The target is a Cupin 2 conserved barrel domain-containing protein from Chloroflexota.

Target sequence: MSARPGLEIFSWNQTGYKPLVFSHDWQVALLNWEPIFDLEKAGQIERHNHTDEVFVLVKGRAVLFCIAPDGEMQVENMLPNVVYNVTKGTWHNLLSTRDATWIIVENRDTHLSDAEYRQLSSSERSYLLSCLPEWIEG

Starting antibody Fv, numbered sequentially along each chain: VH: EVQLVESGGGLVQPGGSLKLSCAASGFTFSFHIMNWVRQAPGKGLEWVARIYNKAYDSDTYYADSVKDRFTISRDDSKNTAYLQMNNLKTEDTAVYYCARGPPRTPEVIDYWGQGTLVTVSS VL: QTVVTQEPSLTVSPGGTVTLTCGSSTGADVNDYFVNWVQQKPGQAPRGLIGSTTSRISGTPARFSGSLLGGKAALTLSGVQPEDEAEYYCLLADYKYAVFGGGTKLTVL

Predicted structure:
């Protein structure tokens, strides 16, 4: 087997989450828009209980919303060139335009081994909808 | 513990129909993507169909070999996936496995059932 | 459409190292897909080993590792055990479709 090249170059152009770079402790993925990021489908949220997850918006427009362990929701109209760190145990998900792309950094294998899911409650969904930027309604 | 239990296999004549069930337990079925994979006797594995969860509109996709004859479906209230097989051919003889995919990486298949045998013969 | 190519058979001694490969018949870069590795022992149901090209599925022994090699996917077994004798399938998948390779029969002797 030959040694790894000194520079590895990756891209991802399909729907969804693709981990591309793997280290002992962390991985870097590209995420492209998925159907669950459309406003009419907002409901499923996820959390990772052992480590943090970093989001950087690369293209498109996006909202990152989080529910802290105390139940408080934070809704962020994401900006490019800003690092958003979702801390462990925090429920979260995204809404976006269909051209949205993110860089994701998280611990190795988190997407398969440390992901828990639930639905937003009616009150959580109502609060989310009240916080949305104008562009999301189109 | 994750369990997937297939049922509904049996002997059927060419041109006939059969409906397979996959009963799931040990995880939140409604968030997961489900697949059917088959294995003809003495042959390799062949992916058959996928169904997404409700957040993805329960979208379905099929291998060309079964398209328009087979229908994958799910009933989240019963934690059960189904495969309706119509116009069966002798080539459809196989063990049919139900297999699970994670909610956000639906292209991954992480857990498998034990399979149910379908025999298409006169 | 794409035919997924695997070595038909490989042999390795206990404690040895072996690498199984998975590629597209067209030579397309397998990193354009999600790569899964599946183990099947004789008379048993398949068992998932690796998803997302390199990520071990829960319960997969650490001696199994997935990687990308020159446009092909690779499954490397280091410190092979007798119970690793099995057939190993590669699956190339995207959002819509999935295609299995023909499988590699690994003999441990």
């Amino acid at each position: 087997m030959s040694a790894r090249p000194g520079l590895e170059i990756f891209s991802w152009n399909q729907t969804g989450y693709k981990p591309l770079v793997f280290s002992h402790d962390w991985q870097v993925a590209l995420l492209n828009w998925e159907p669950i990021f459309d406003l009419e489908k907002a409901g499923q949220i996820e959390r990772h209980n052992h480590t943090d997850e970093v989001f950087v918006l690369v293209k498109g427009r996006a909202v990152l919303f989080c529910i802290a362990p105390d139940g408080e929701m934070q809704v962020e109209n994401m900006l490019p060139n800003v690092v958003y760190n979702v801390t462990k145990g925090t429920w979260h998900n995204l809404l976006s335009t269909r051209d949205a792309t993110w860089i994701i950094v998280e611990n190795r294998d988190t997407h398969l081994s440390d992901a828990e899911y639930r639905q937003l409650s009616s009150s959580e969904r109502s609060y989310l909808l009240s916080c949305l930027p104008e562009w999301i309604e189109g | 513990e994750v369990q997937l239990v297939e049922s509904g296999g049996g002997l059927v004549q060419p041109g006939g129909s059969l409906k397979l069930s996959c009963a799931a337990s040990g995880f939140t079925f409604s968030f997961h993507i489900m697949n059917w994979v088959r294995q003809a006797p003495g042959k390799g594995l062949e992916w058959v169909a996928r169904i997404y969860n409700k957040a993805y509109d329960s979208d379905t996709y099929y291998a060309d070999s079964v398209k328009d004859r087979f229908t994958i479906s799910r009933d989240d209230s019963k934690n059960t996936a189904y495969l309706q097989m119509n116009n069966l051919k002798t080539e459809d003889t196989a063990v049919y496995y139900c297999a699970r995919g994670p909610p956000r990486t639906p292209e991954v298949i992480d857990y498998w059932g034990q399979g149910t045998l379908v025999t298409v013969s006169s | 459409q794409t035919v997924v190519t695997q070595e038909p058979s490989l042999t390795v001694s206990p404690g040895g190292t072996v690498t199984l490969t998975c590629g597209s018949s067209t030579g397309a870069d397998v990193n354009d897909y999600f790569v899964n590795w599946v183990q099947q022992k004789p008379g048993q149901a398949p068992r998932g080993l690796i998803g997302s090209t390199t990520s071990r599925i829960s319960g997969t022994p650490a001696r199994f590792s997935g990687s990308l090699l020159g446009g092909k996917a690779a499954l490397t077994l280091s410190g092979v055990q007798p119970e690793d004798e099995a057939e190993y399938y590669c699956l190339l998948a995207d959002y819509k479709y999935a295609v299995f390779g023909g499988g590699t029969k690994l003999t441990v002797l």

All structures and binding changes described here are a computational model's predictions, not experimental observations.

## Design 1: L:Asn31Arg

The swap L:Asn31Arg, in CDR-L1, is predicted to strengthen binding (L: and H: mark the binder's light and heavy chains; target residues have no prefix). The asparagine makes a backbone hydrogen bond to Lys18, whereas the arginine only grazes Ile9 and Lys18, which does not explain the gain.

The benefit may arise elsewhere. L:Arg56 now rests against Asp109, forming a salt bridge and a backbone hydrogen bond, although CDR-H2 loses contacts with Glu34 and Ile36. This design becomes the incumbent, the best so far and the base for further swaps.

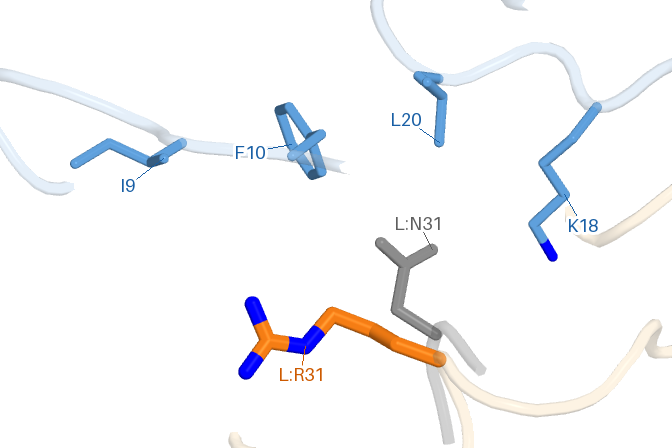
L:Asn31Arg, with the old side chain in gray, the new one in orange, and target residues Ile9, Phe10, Lys18 and Leu20 in blue. Dashes in these pictures mark polar contacts in a single prediction; some don't hold up in repeat predictions, and the text doesn't count them.

## Design 2: H:Tyr56Phe and H:Val108Met

Together, H:Tyr56Phe in CDR-H2 and H:Val108Met in CDR-H3 are predicted to be harmful. Phenylalanine keeps the tyrosine's contact with Pro35 and adds Glu34 and Ile36, while methionine lies against Leu112 as valine does.

Elsewhere, two hydrogen bonds disappear, from H:Ala55 to Lys41 and from L:Ser52 to His111, and that serine also leaves Pro19. These losses may outweigh the added contacts, but neither swap can be blamed alone. The incumbent stays.

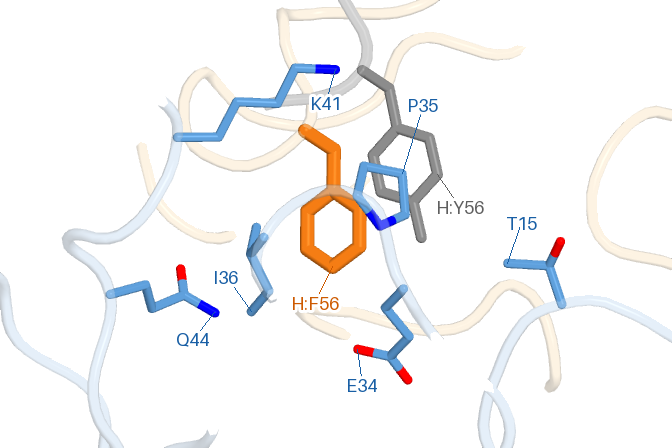
H:Tyr56Phe with target residues including Glu34, Pro35 and Ile36.

## Design 3: H:Phe31Tyr

In CDR-H1, H:Phe31Tyr is predicted to weaken binding. Phenylalanine nestles against four target strand residues: Gln44, Tyr117, Arg118 and Gln119. Tyrosine loses both glutamines, suggesting that its added hydroxyl fits this patch poorly. New hydrogen bonds appear elsewhere, but L:Arg56 lets go of Asp109, so the cost may not be purely local. Phenylalanine is kept.

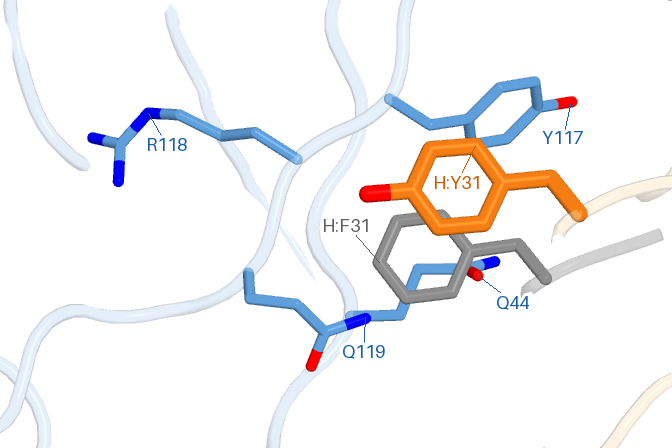
H:Phe31Tyr beside target Gln44, Tyr117, Arg118 and Gln119.

## Design 4: H:Arg104Asn and L:Ser55Gly

Pairing H:Arg104Asn in CDR-H3 with L:Ser55Gly in CDR-L2 is predicted to be harmful. The arginine forms a salt bridge with Glu46. The shorter, neutral asparagine instead hydrogen-bonds to Tyr117 and the backbone of His111. Glycine gives up the serine's packing against Leu112, leaving only a faint touch there and on Asp109.

Lost charge pairing, lost packing or a more flexible loop could each contribute, and this design cannot separate them. Neither swap is carried forward.

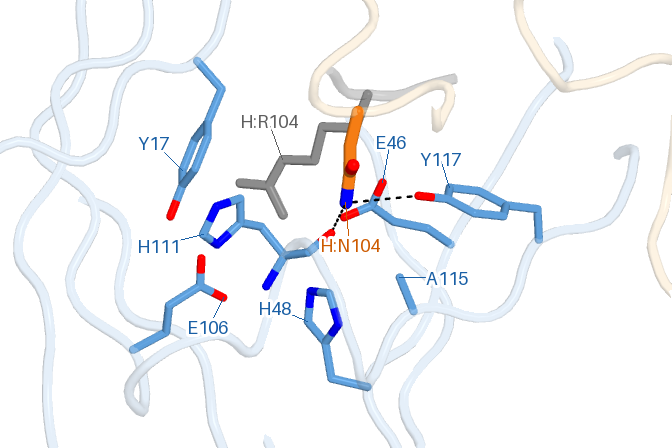
H:Arg104Asn among target residues including Glu46, His111 and Tyr117.

## Design 5: L:Tyr95Leu

The CDR-L3 swap L:Tyr95Leu is predicted to be helpful. Tyrosine leans on Thr15 and hydrogen-bonds to its backbone, while leucine settles against neighboring Gln14. Meanwhile H:Tyr56 picks up Thr15, and L:Arg31 gains a backbone hydrogen bond to Lys18. The smaller side chain may let this target loop fit better against both binder chains. The incumbent now carries L:Asn31Arg and L:Tyr95Leu.

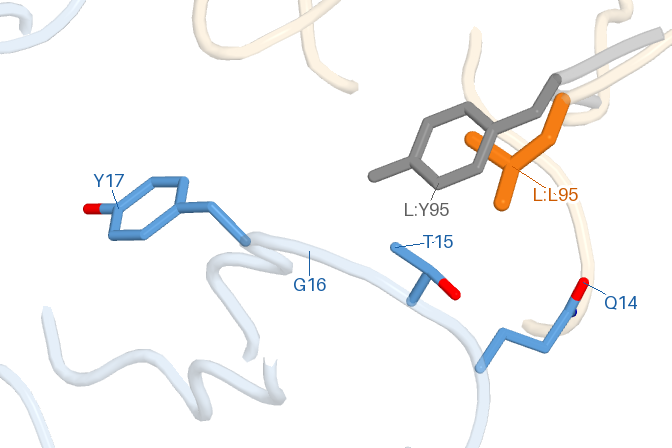
L:Tyr95Leu alongside target Gln14, Thr15, Gly16 and Tyr17.

## Design 6: H:Tyr56Val

Made on the new incumbent, H:Tyr56Val is predicted to weaken binding. The CDR-H2 tyrosine spans Thr15 and Pro35, but valine, probably too short for both, touches only Pro35. Although H:Arg104 gains a hydrogen bond to His48, L:Arg31 loses its bond to Lys18, and L:Arg56 comes close to the like-charged Arg108 of the target. The swap is dropped.

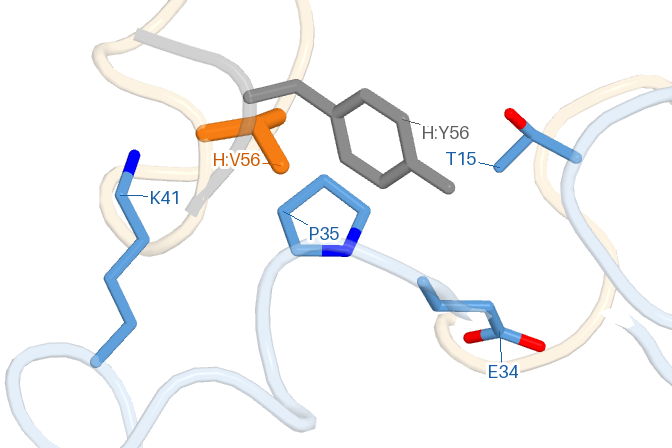
H:Tyr56Val with target Thr15, Glu34, Pro35 and Lys41.

## Design 7: L:Arg56Met

L:Arg56Met, in CDR-L2, is predicted to be harmful. Methionine preserves both the packing against Asp109 and the backbone hydrogen bond, but being uncharged it cannot form the salt bridge. No other contact changes, which makes this a fairly clean indication that the positive charge matters. Arginine stays.

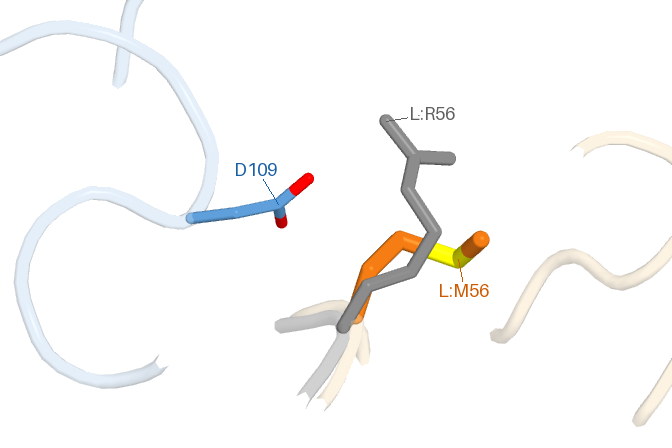
L:Arg56Met next to target Asp109.

## Design 8: L:Gly51Trp

The framework swap L:Gly51Trp is predicted to weaken binding greatly. Glycine hardly reaches Leu112, whereas tryptophan presses against it. H:Pro102 also gains contact with that leucine, but H:Val108 loses it. Farther away, H:Tyr56 trades Thr15 for Glu34, and L:Arg31 loses its bond to Lys18.

A likely reading is that the bulky ring crowds an occupied site and shifts the interface, so the new hydrophobic contact comes at the expense of existing ones. The incumbent keeps its glycine.

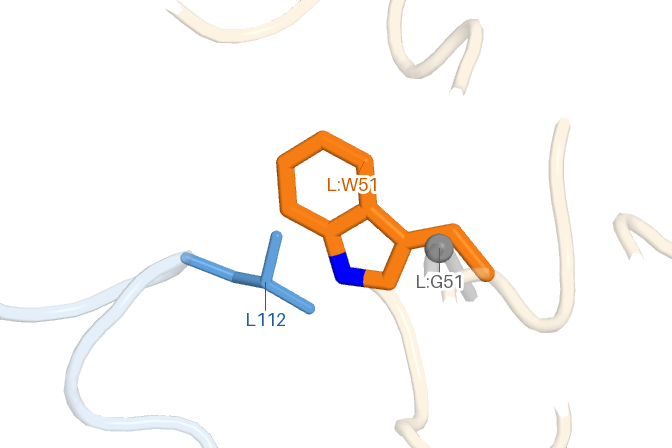
L:Gly51Trp next to target Leu112.

## Design 9: L:Ser55Thr

Adding a methyl group in CDR-L2 through L:Ser55Thr is predicted to be harmful. Serine touches Leu112, and threonine extends this to Asp109 and His111. L:Arg56 also gains a backbone hydrogen bond to Ser113, and L:Leu69 meets Met1. These gains do not explain the outcome, and they show that more contacts need not mean a better design. Serine is retained.

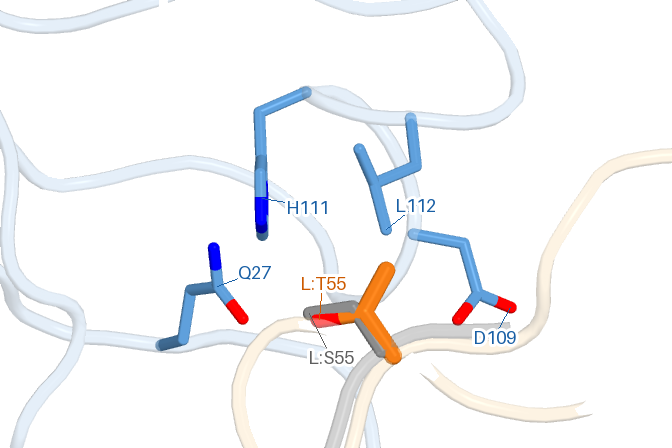
L:Ser55Thr with target Gln27, Asp109, His111 and Leu112.

## Design 10: L:Asp32Trp

In CDR-L1, L:Asp32Trp is predicted to weaken binding. Aspartate only brushes Lys18, while tryptophan rests on Ser11. The contacts offer no clear cause. Perhaps a loose attraction to the lysine is lost, or a small polar serine shelters the large ring poorly. The incumbent is unchanged.

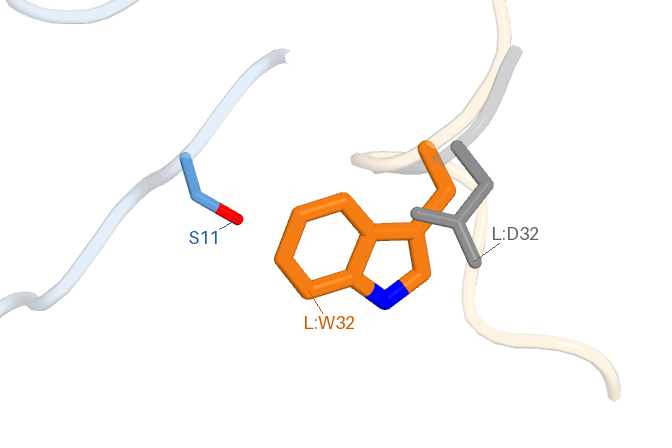
L:Asp32Trp beside target Ser11.

## Design 11: L:Arg31Glu and L:Arg56Tyr

Combining L:Arg31Glu in CDR-L1 with L:Arg56Tyr in CDR-L2 is predicted to be very harmful. Both positions keep their backbone hydrogen bonds, but glutamate loses the arginine's packing against Phe10, and tyrosine cannot form the salt bridge to Asp109. Contacts from H:Tyr56 to Thr15 and from L:Ser58 to Ser113 also vanish.

The missing salt bridge echoes design 7. The larger penalty could reflect the charge reversal at L:31, the ring at L:56, or both. Neither swap is kept.

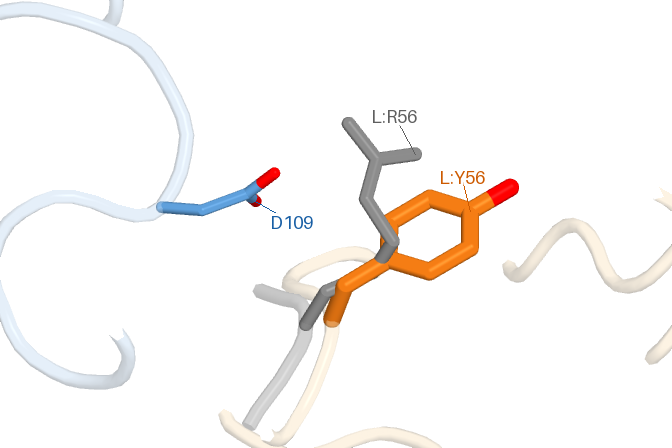
L:Arg56Tyr next to target Asp109.

## Design 12: H:Tyr56Ile

The CDR-H2 swap H:Tyr56Ile is predicted to weaken binding. Like valine, isoleucine holds Pro35 and loses Thr15, this time with no changes elsewhere. That supports the idea that tyrosine's reach is useful and that hydrophobicity alone does not replace it. Tyrosine remains.

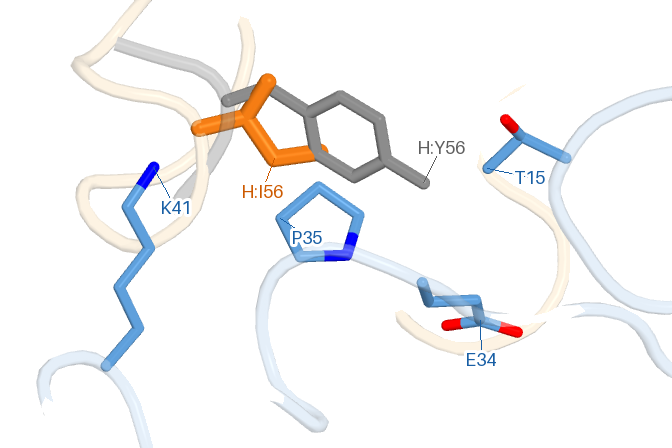
H:Tyr56Ile with target Thr15, Glu34, Pro35 and Lys41.

## Design 13: H:Ser58Tyr and L:Thr54Gln

H:Ser58Tyr in CDR-H2 and L:Thr54Gln in CDR-L2 are jointly predicted to strengthen binding. Neither serine nor tyrosine at H:58 makes lasting contact with the target. Glutamine at L:54 keeps the threonine's packing against Phe22 and adds a backbone hydrogen bond to Arg108.

That bond is a plausible source of the gain, as it ties CDR-L2 more closely to the target loop that includes Asp109. An indirect contribution from H:Tyr58 cannot be excluded, however. Both swaps enter the incumbent.

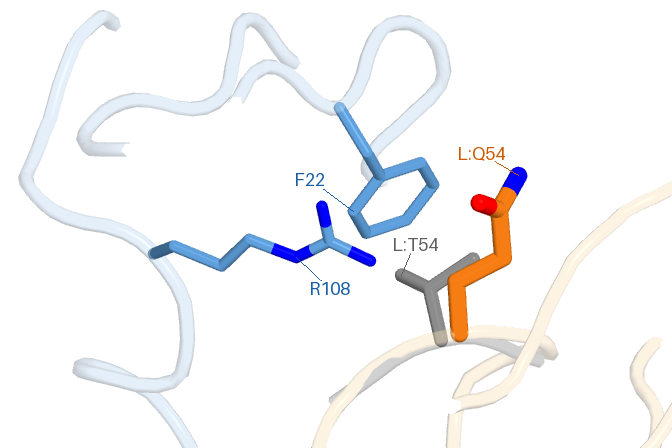
L:Thr54Gln with target Phe22 and Arg108.

## Design 14: L:Ser52Tyr and L:Ser58Thr

Two CDR-L2 swaps, L:Ser52Tyr and L:Ser58Thr, are predicted to be harmful in combination. Tyrosine keeps Pro19 and reaches Tyr17 and Leu112, but gives up the serine's hydrogen bond to His111. Threonine exchanges packing against Ser113 for a hydrogen bond to the Leu112 backbone. The His111 bond is also lost in design 2, hinting that it matters, though neither design isolates it. The incumbent stands.

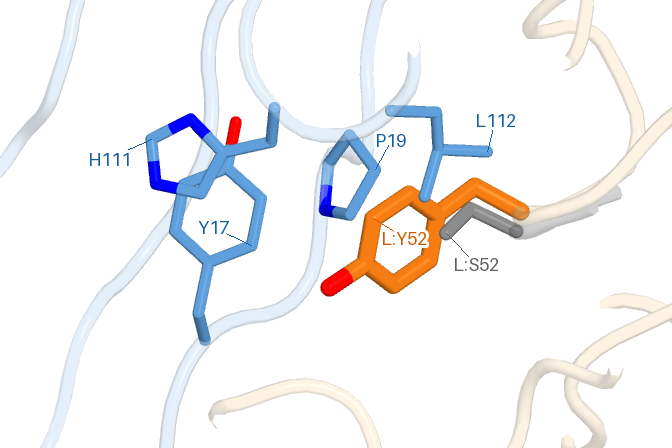
L:Ser52Tyr among target Tyr17, Pro19, His111 and Leu112.

## The overall best design

Design 13 ranks highest, carrying L:Asn31Arg, L:Thr54Gln, L:Tyr95Leu and H:Ser58Tyr. It is predicted to bind far better than the start, and its interface is modelled with confidence.

Final sequence: VH: EVQLVESGGGLVQPGGSLKLSCAASGFTFSFHIMNWVRQAPGKGLEWVARIYNKAYDYDTYYADSVKDRFTISRDDSKNTAYLQMNNLKTEDTAVYYCARGPPRTPEVIDYWGQGTLVTVSS VL: QTVVTQEPSLTVSPGGTVTLTCGSSTGADVRDYFVNWVQQKPGQAPRGLIGSTQSRISGTPARFSGSLLGGKAALTLSGVQPEDEAEYYCLLADLKYAVFGGGTKLTVL

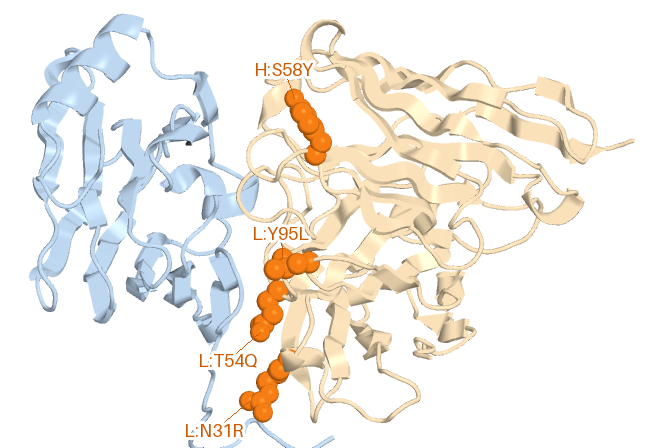
The whole final complex, with the target in pale blue, the binder in pale orange, and side chains that differ from the start as orange spheres.

## What this target wants from a binder

The predictions favor a CDR-L2 that follows the target from Arg108 to Ser113. That means a positive charge at L:56 for Asp109, a small residue at L:51 beside Leu112, serine at L:55 and probably serine at L:52 for His111. Glutamine at L:54 is favored together with tyrosine at H:58. Elsewhere on the light chain, the preferred residues are arginine at L:31, which in the final model engages Ile9, Phe10 and Lys18, and leucine at L:95.

On the heavy chain, the predictions favor phenylalanine at H:31 against the target's strands and tyrosine at H:56 to span Thr15 and Pro35. H:Arg104 pairs with Glu34 and Glu46, and H:Val108 covers Leu112, though neither is swapped alone. The H:Asp57 salt bridge to Lys41 and the packing of L:Phe34 against Trp12 and Lys18 also belong to the interface but are untested.

The changes to avoid, by these predictions, are removing the interface arginines, shortening H:56, adding a hydroxyl at H:31, and placing tryptophan at L:32 or especially L:51. Extra bulk can add contacts and still lower predicted binding.